Side-chain substitutions in a nanobody against 5-hydroxyisourate hydrolase

The target was a bacterial 5-hydroxyisourate hydrolase: MSTSPITTHVLDTSRGRPAEGVPVVLERLEDSGEAVVLGRGETDADGRLRDLLPPEPRPKPGTYRITFDTGAYFAAHGTTGFYPSVAITFHLRAPEEHHHVPLLLNPYGFSTYRGS

The starting nanobody, numbered sequentially along its chain, was: EVQVVESGGGLVQPGGSLRLSCAASGFTVGISSGDVGWYRQAPGNQHERVAIIFISGATRYPDSVKGRFTISRDNAKNTGYLQMNSLKSEDTAVYYCATYRWRRVLDPTTYWGQGTQVTVSS

Predicted starting complex, target first:
Amino acid sequence: MSTSPITTHVLDTSRGRPAEGVPVVLERLEDSGEAVVLGRGETDADGRLRDLLPPEPRPKPGTYRITFDTGAYFAAHGTTGFYPSVAITFHLRAPEEHHHVPLLLNPYGFSTYRGS
Amino acid sequence: EVQVVESGGGLVQPGGSLRLSCAASGFTVGISSGDVGWYRQAPGNQHERVAIIFISGATRYPDSVKGRFTISRDNAKNTGYLQMNSLKSEDTAVYYCATYRWRRVLDPTTYWGQGTQVTVSS
Repeated sequence: MSTSPITTHVLDTSRGRPAEGVPVVLERLEDSGEAVVLGRGETDADGRLRDLLPPEPRPKPGTYRITFDTGAYFAAHGTTGFYPSVAITFHLRAPEEHHHVPLLLNPYGFSTYRGS
Repeated sequence: EVQVVESGGGLVQPGGSLRLSCAASGFTVGISSGDVGWYRQAPGNQHERVAIIFISGATRYPDSVKGRFTISRDNAKNTGYLQMNSLKSEDTAVYYCATYRWRRVLDPTTYWGQGTQVTVSS
């Protein structure tokens, strides 16, 4: 199975479980200030999104933004959360490298890092 | 003006197949530039999404139809499709195609067709 060059994994730390069904959007931010949507998806039962982009072509170097519809996720669980959405902007400098951008999420806090 | 028209519904026996079509017009960019979804609604029930195809080509299906339904699109014809195989009486519903117009990542407008009836009955 070929994997997207940009992936994510969402863990619901308030439940200690993967966050399934989180809508995700990936954009590239152009130098003009315009954002171009490159892909959309939803996290699977393991909280992972492996098919956000096709495996080829490799993404161009640049600035990217991944946005999680955390509000939709919390609403589906009947939970009031602080974050209607979470957007993480990151650099992609080496197109040949995999870029994994996970989200550790609870109703009133989140963390992210560059994973593997 | 954005218009979405479904077709291909009808009466079919259990175990049969149908192929639904979703023709869209009035978009600046065709179906291939956004997500396409298929929903169904039986009387007294809420809408259920039975398939979605994302801009990247990735697809999602609920367990109730996984393995039986296949969503696809034809960019040249600006048309989406839902192939429904191994139909069951519980698949009886009005089927709606949904297309999305995005001005911003968090501001989609959903355009629905009028629906096409699928009836699975012996």

All structures were generated by computer, and the effects on binding were predicted from them rather than measured.

The first variant carried V105→A in CDR3 of the binder, and its binding was predicted to be comparable to that of the starting sequence. V105 had rested against target residues V25 and E27. Alanine reached only V25, and binder I55 also lost touch with target G39. These contacts apparently contributed little, and the starting nanobody remained the parent sequence.

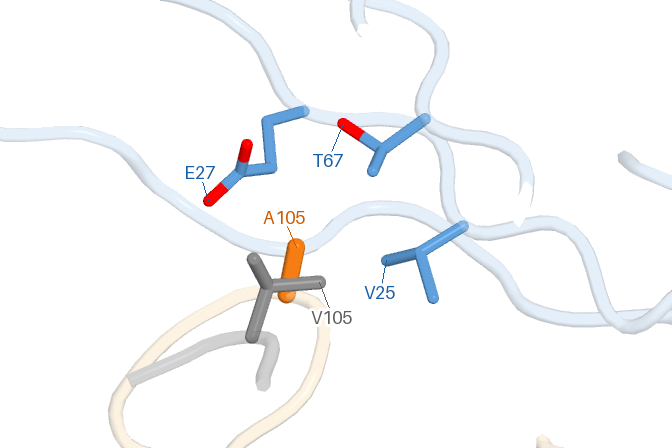
V105→A beside target V25, E27 and T67, with the old side chain gray, the new one orange and the target residues blue. Here and below, any dashes link polar atoms that lie close in one sampled model; the description keeps to bonds found in a majority of the models.

Introducing F54→Q into CDR2 was expected to make binding far weaker. The phenyl ring had lain across R40, G41 and E42 on a target strand, whereas the glutamine variant could not be placed reliably. A glycine leaves a strand's backbone open to a flat ring, and a flexible amide was probably a poor substitute.

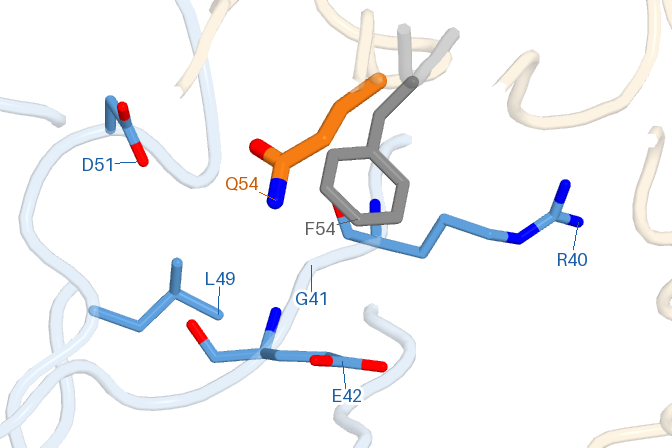
F54→Q with target R40, G41, E42, L49 and D51.

At the same position, F54→N greatly lowered the predicted affinity. No dependable model of the complex emerged, but asparagine is shorter than glutamine and also polar, so it presumably failed to cover the stretch from target R40 to E42.

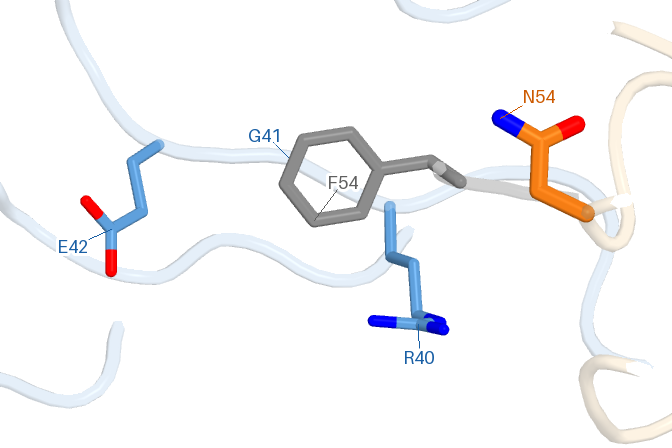
F54→N with target R40, G41 and E42.

With S56→D in CDR2, the modelled grip on the target loosened sharply. Serine had hydrogen-bonded to the backbone of target D51 and touched L53 in the same loop. The variant's position was uncertain, although a larger, negatively charged group near D51 could have caused both crowding and repulsion.

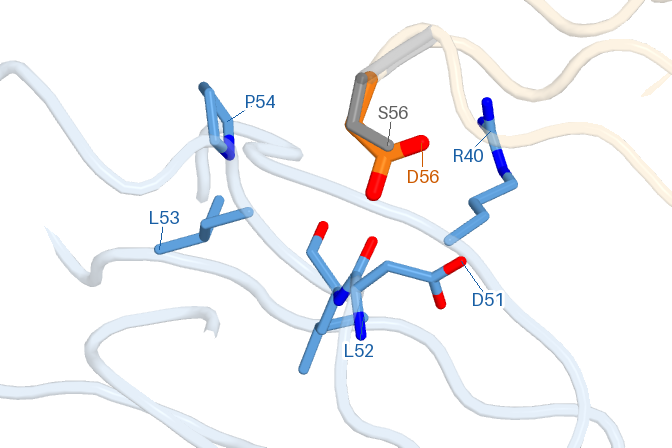
S56→D, laid onto the parent's pose, near target R40 and D51 to P54.

When F54→S was made, binding was predicted to be much poorer. The variant had no well-defined bound arrangement. Serine offers very little surface, so loss of the ring's packing on target R40, G41 and E42 was the likely cause.

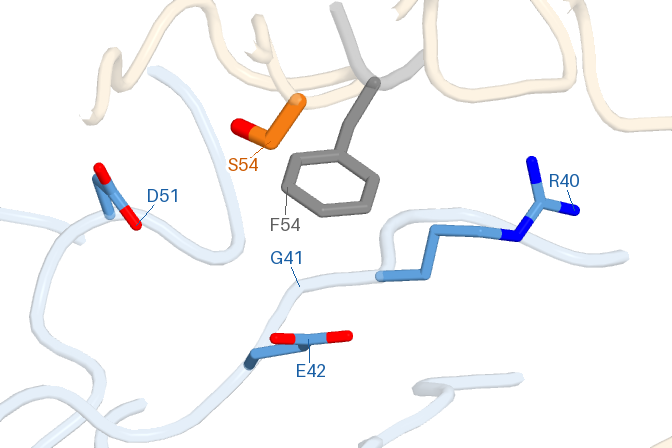
F54→S with target R40, G41, E42 and D51.

Adding S56→T to the binder was expected to weaken binding severely. Threonine retains a hydroxyl like the one that had bonded to the backbone of target D51, yet the complex could not be modelled with confidence. Its extra methyl group may have found no room against the target loop.

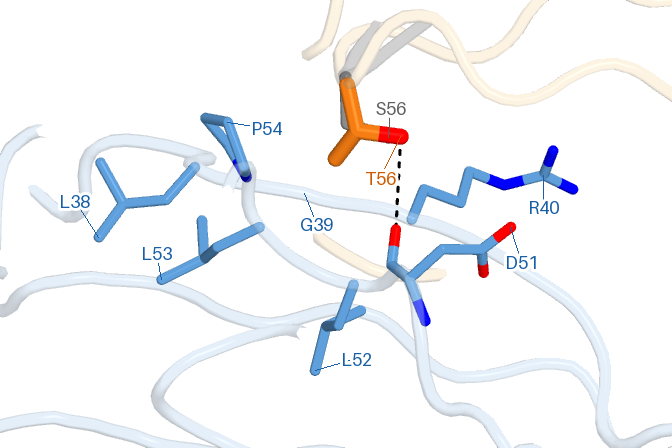
S56→T with target L38 to R40 and D51 to P54.

The substitution F54→Y reduced the predicted affinity, though less drastically than the earlier replacements at this site. Keeping an aromatic ring may have preserved some packing on target R40 to E42, but the model was too uncertain to show what the added hydroxyl did.

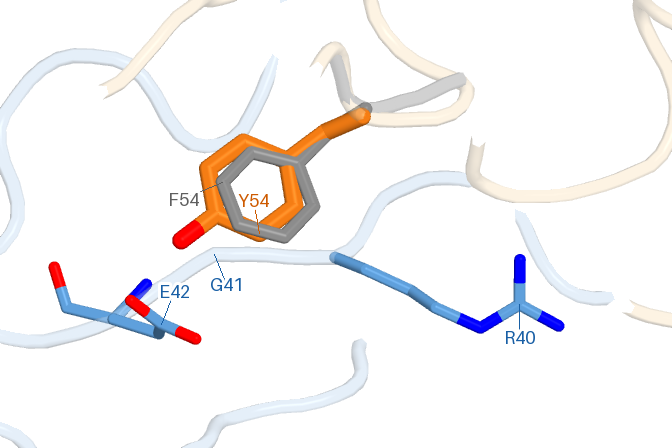
F54→Y, superimposed on the parent's pose, with target R40, G41 and E42.

The computed hold of the A58→K variant was far looser. This CDR2 alanine had sat against target D51, which also formed a salt bridge with binder R60. Lysine might seem a natural partner for aspartate, but no convincing placement resulted. Its long, positive side chain may have crowded a site that R60 already served.

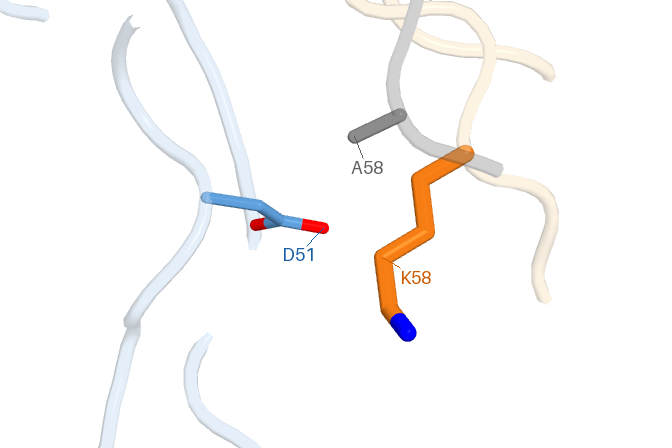
A58→K beside target D51.

With W102→Y in CDR3, binding was predicted to be better. Tryptophan had packed against target R40, and tyrosine kept that contact while adding a hydrogen bond to the same residue. A phenol offers arginine both an aromatic face and an oxygen acceptor, which plausibly explained the gain. This variant became the parent sequence.

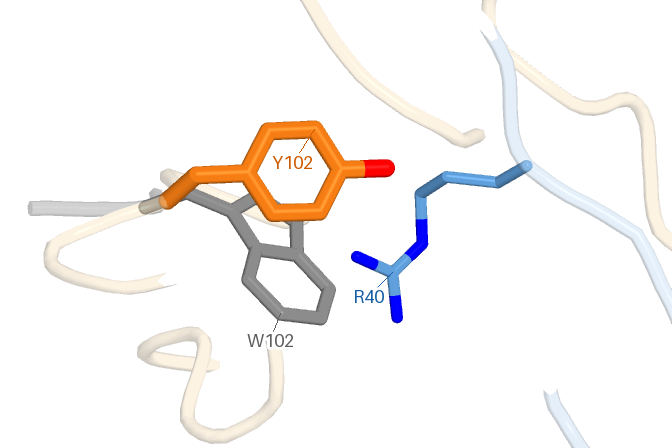
W102→Y beside target R40.

Making F54→S in the new parent was again expected to leave binding far weaker, and again gave no trustworthy model. Y102 evidently could not compensate for removing the ring from target R40, G41 and E42.

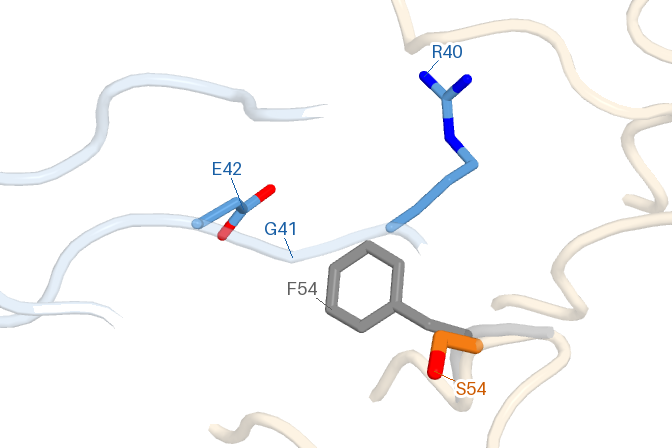
F54→S, laid onto the parent's pose, with target R40, G41 and E42.

In CDR3, L106→F improved the predicted affinity. Leucine had touched target T67 and D69. Phenylalanine kept these contacts and extended to P23, V24, V25 and F68, so its broad ring probably covered this largely nonpolar strand surface more completely. F106 joined Y102 in the parent sequence.

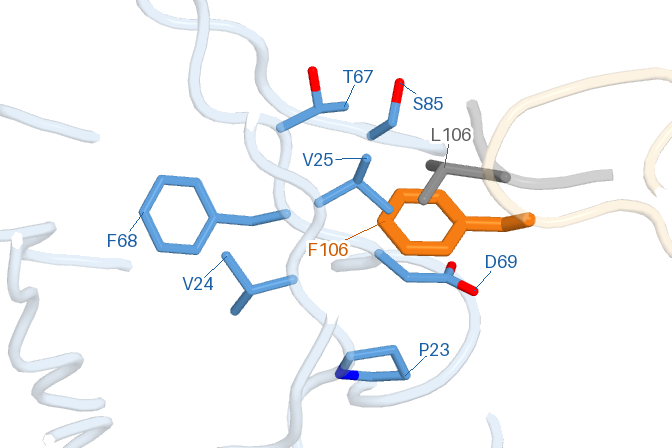
L106→F with target P23 to V25, T67 to D69 and S85.

The modelled grip of the I55→G variant slackened greatly. This CDR2 isoleucine had lain against target G39, and without it the binder's placement was unreliable. Glycine removed the nonpolar side chain and may also have made the backbone next to binder F54 too mobile.

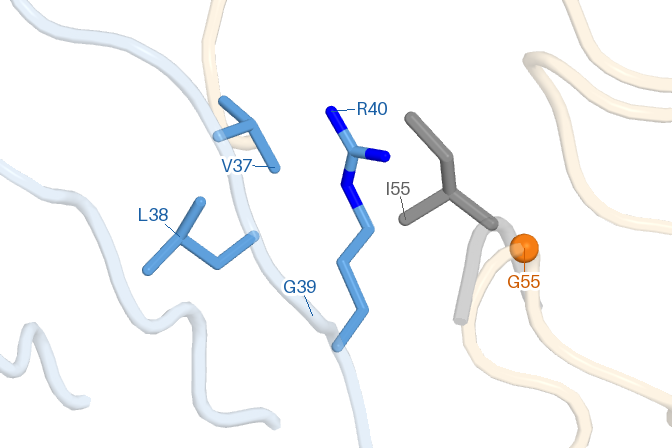
I55→G with target V37, L38, G39 and R40.

When F54→Y was made in the parent containing Y102 and F106, predicted binding was again poorer. This time the contacts could be read. Tyrosine stayed against target R40 and G41 but exchanged packing on E42 for a hydrogen bond, while binder V105 gained contact with target T67. The new bond perhaps failed to repay the lost packing and the cost of stripping water from the hydroxyl. F54 was retained.

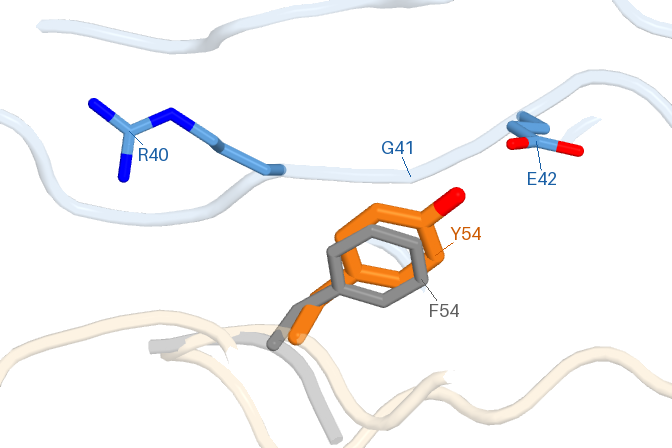
F54→Y with target R40, G41 and E42.

Putting F106→W into the binder was expected to make binding much weaker. The indole lost target V24, gained S85 and kept the other contacts of phenylalanine. Elsewhere, binder Y102 reached target V37 and binder V105 reached target T67. These changes did not explain so large a decline, although the larger ring may have fitted with strain. The parent kept F106.

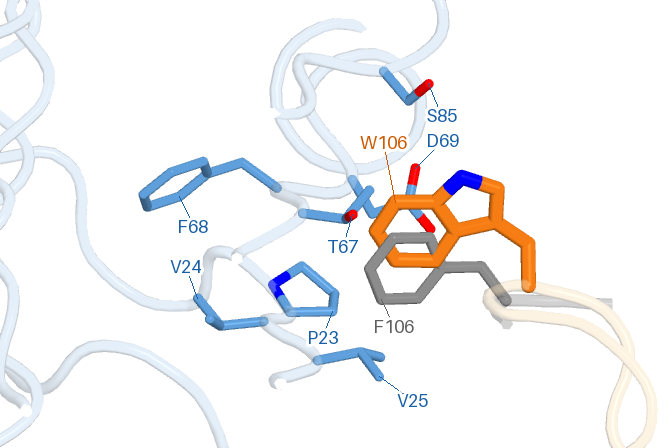
F106→W with target P23 to V25, T67 to D69 and S85.

The substitution S56→G raised the computed affinity. In the current parent, serine had hydrogen-bonded to the backbone of target L52, whereas glycine only grazed target L38, G39, L52, L53 and P54. New contacts appeared elsewhere: binder I55 formed a backbone-to-backbone hydrogen bond with target R40, the backbone of binder T59 bonded to target D51, and binder V105 met target T67. Removing the side chain probably let CDR2 settle more closely, which would also fit the poor results with the larger aspartate and threonine. G56 was carried forward.

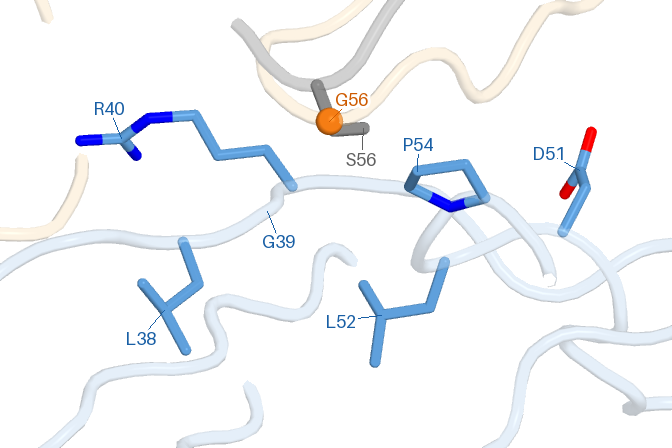
S56→G with target L38, G39, R40, D51, L52 and P54.

With G57→T in CDR2, the predicted grip neither tightened nor loosened appreciably. Glycine had scarcely reached target D51, while threonine bonded to its backbone and leaned on target P54. Binder I55, however, lost contact with target G39, and the gains and loss may have cancelled. The parent sequence was unchanged.

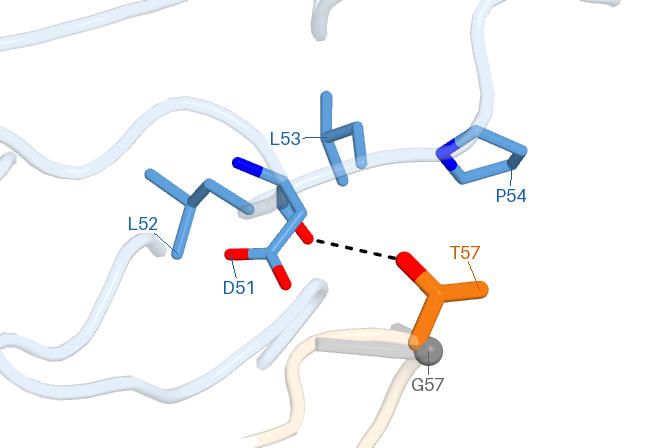
G57→T with target D51, L52, L53 and P54.

The best variant overall combined S56→G, W102→Y and L106→F, had a confidently modelled interface and was predicted to bind far better than the starting nanobody. Its sequence was: EVQVVESGGGLVQPGGSLRLSCAASGFTVGISSGDVGWYRQAPGNQHERVAIIFIGGATRYPDSVKGRFTISRDNAKNTGYLQMNSLKSEDTAVYYCATYRYRRVFDPTTYWGQGTQVTVSS

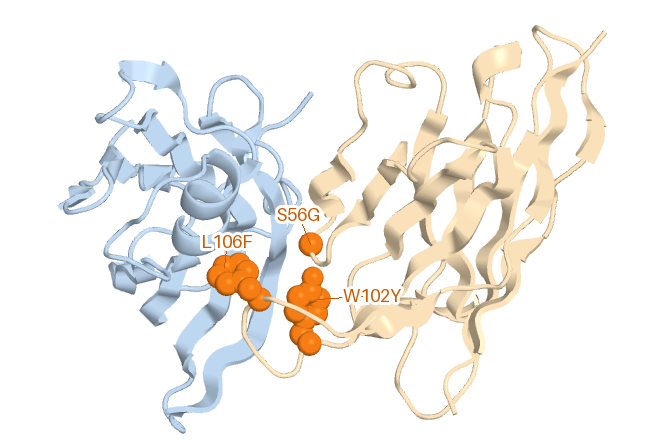
The whole final complex, with the target pale blue, the binder pale orange and the side chains that differ from the start as orange spheres.

Taken together, the predictions favored a CDR2 lying close against the target strand from G39 to E42 and the loop around D51. This called for phenylalanine at binder position 54, a nonpolar side chain such as isoleucine at 55, glycine at 56 and a small residue such as alanine at 58. Backbone hydrogen bonds supported this arrangement, as did salt bridges from binder R49 to target E42 and from binder R60 to target D51, although neither arginine was varied.

In CDR3, the predictions favored phenylalanine at 106, spanning target P23 to V25 and T67 to D69, and tyrosine at 102 against target R40, where the final model kept the packing but not the hydrogen bond. Binder positions 57 and 105 tolerated the substitutions tried. The changes to avoid, by these predictions, were polar groups at 54, loss of the side chain at 55, added bulk or charge at 56 and 58, and a ring as large as tryptophan's at 106.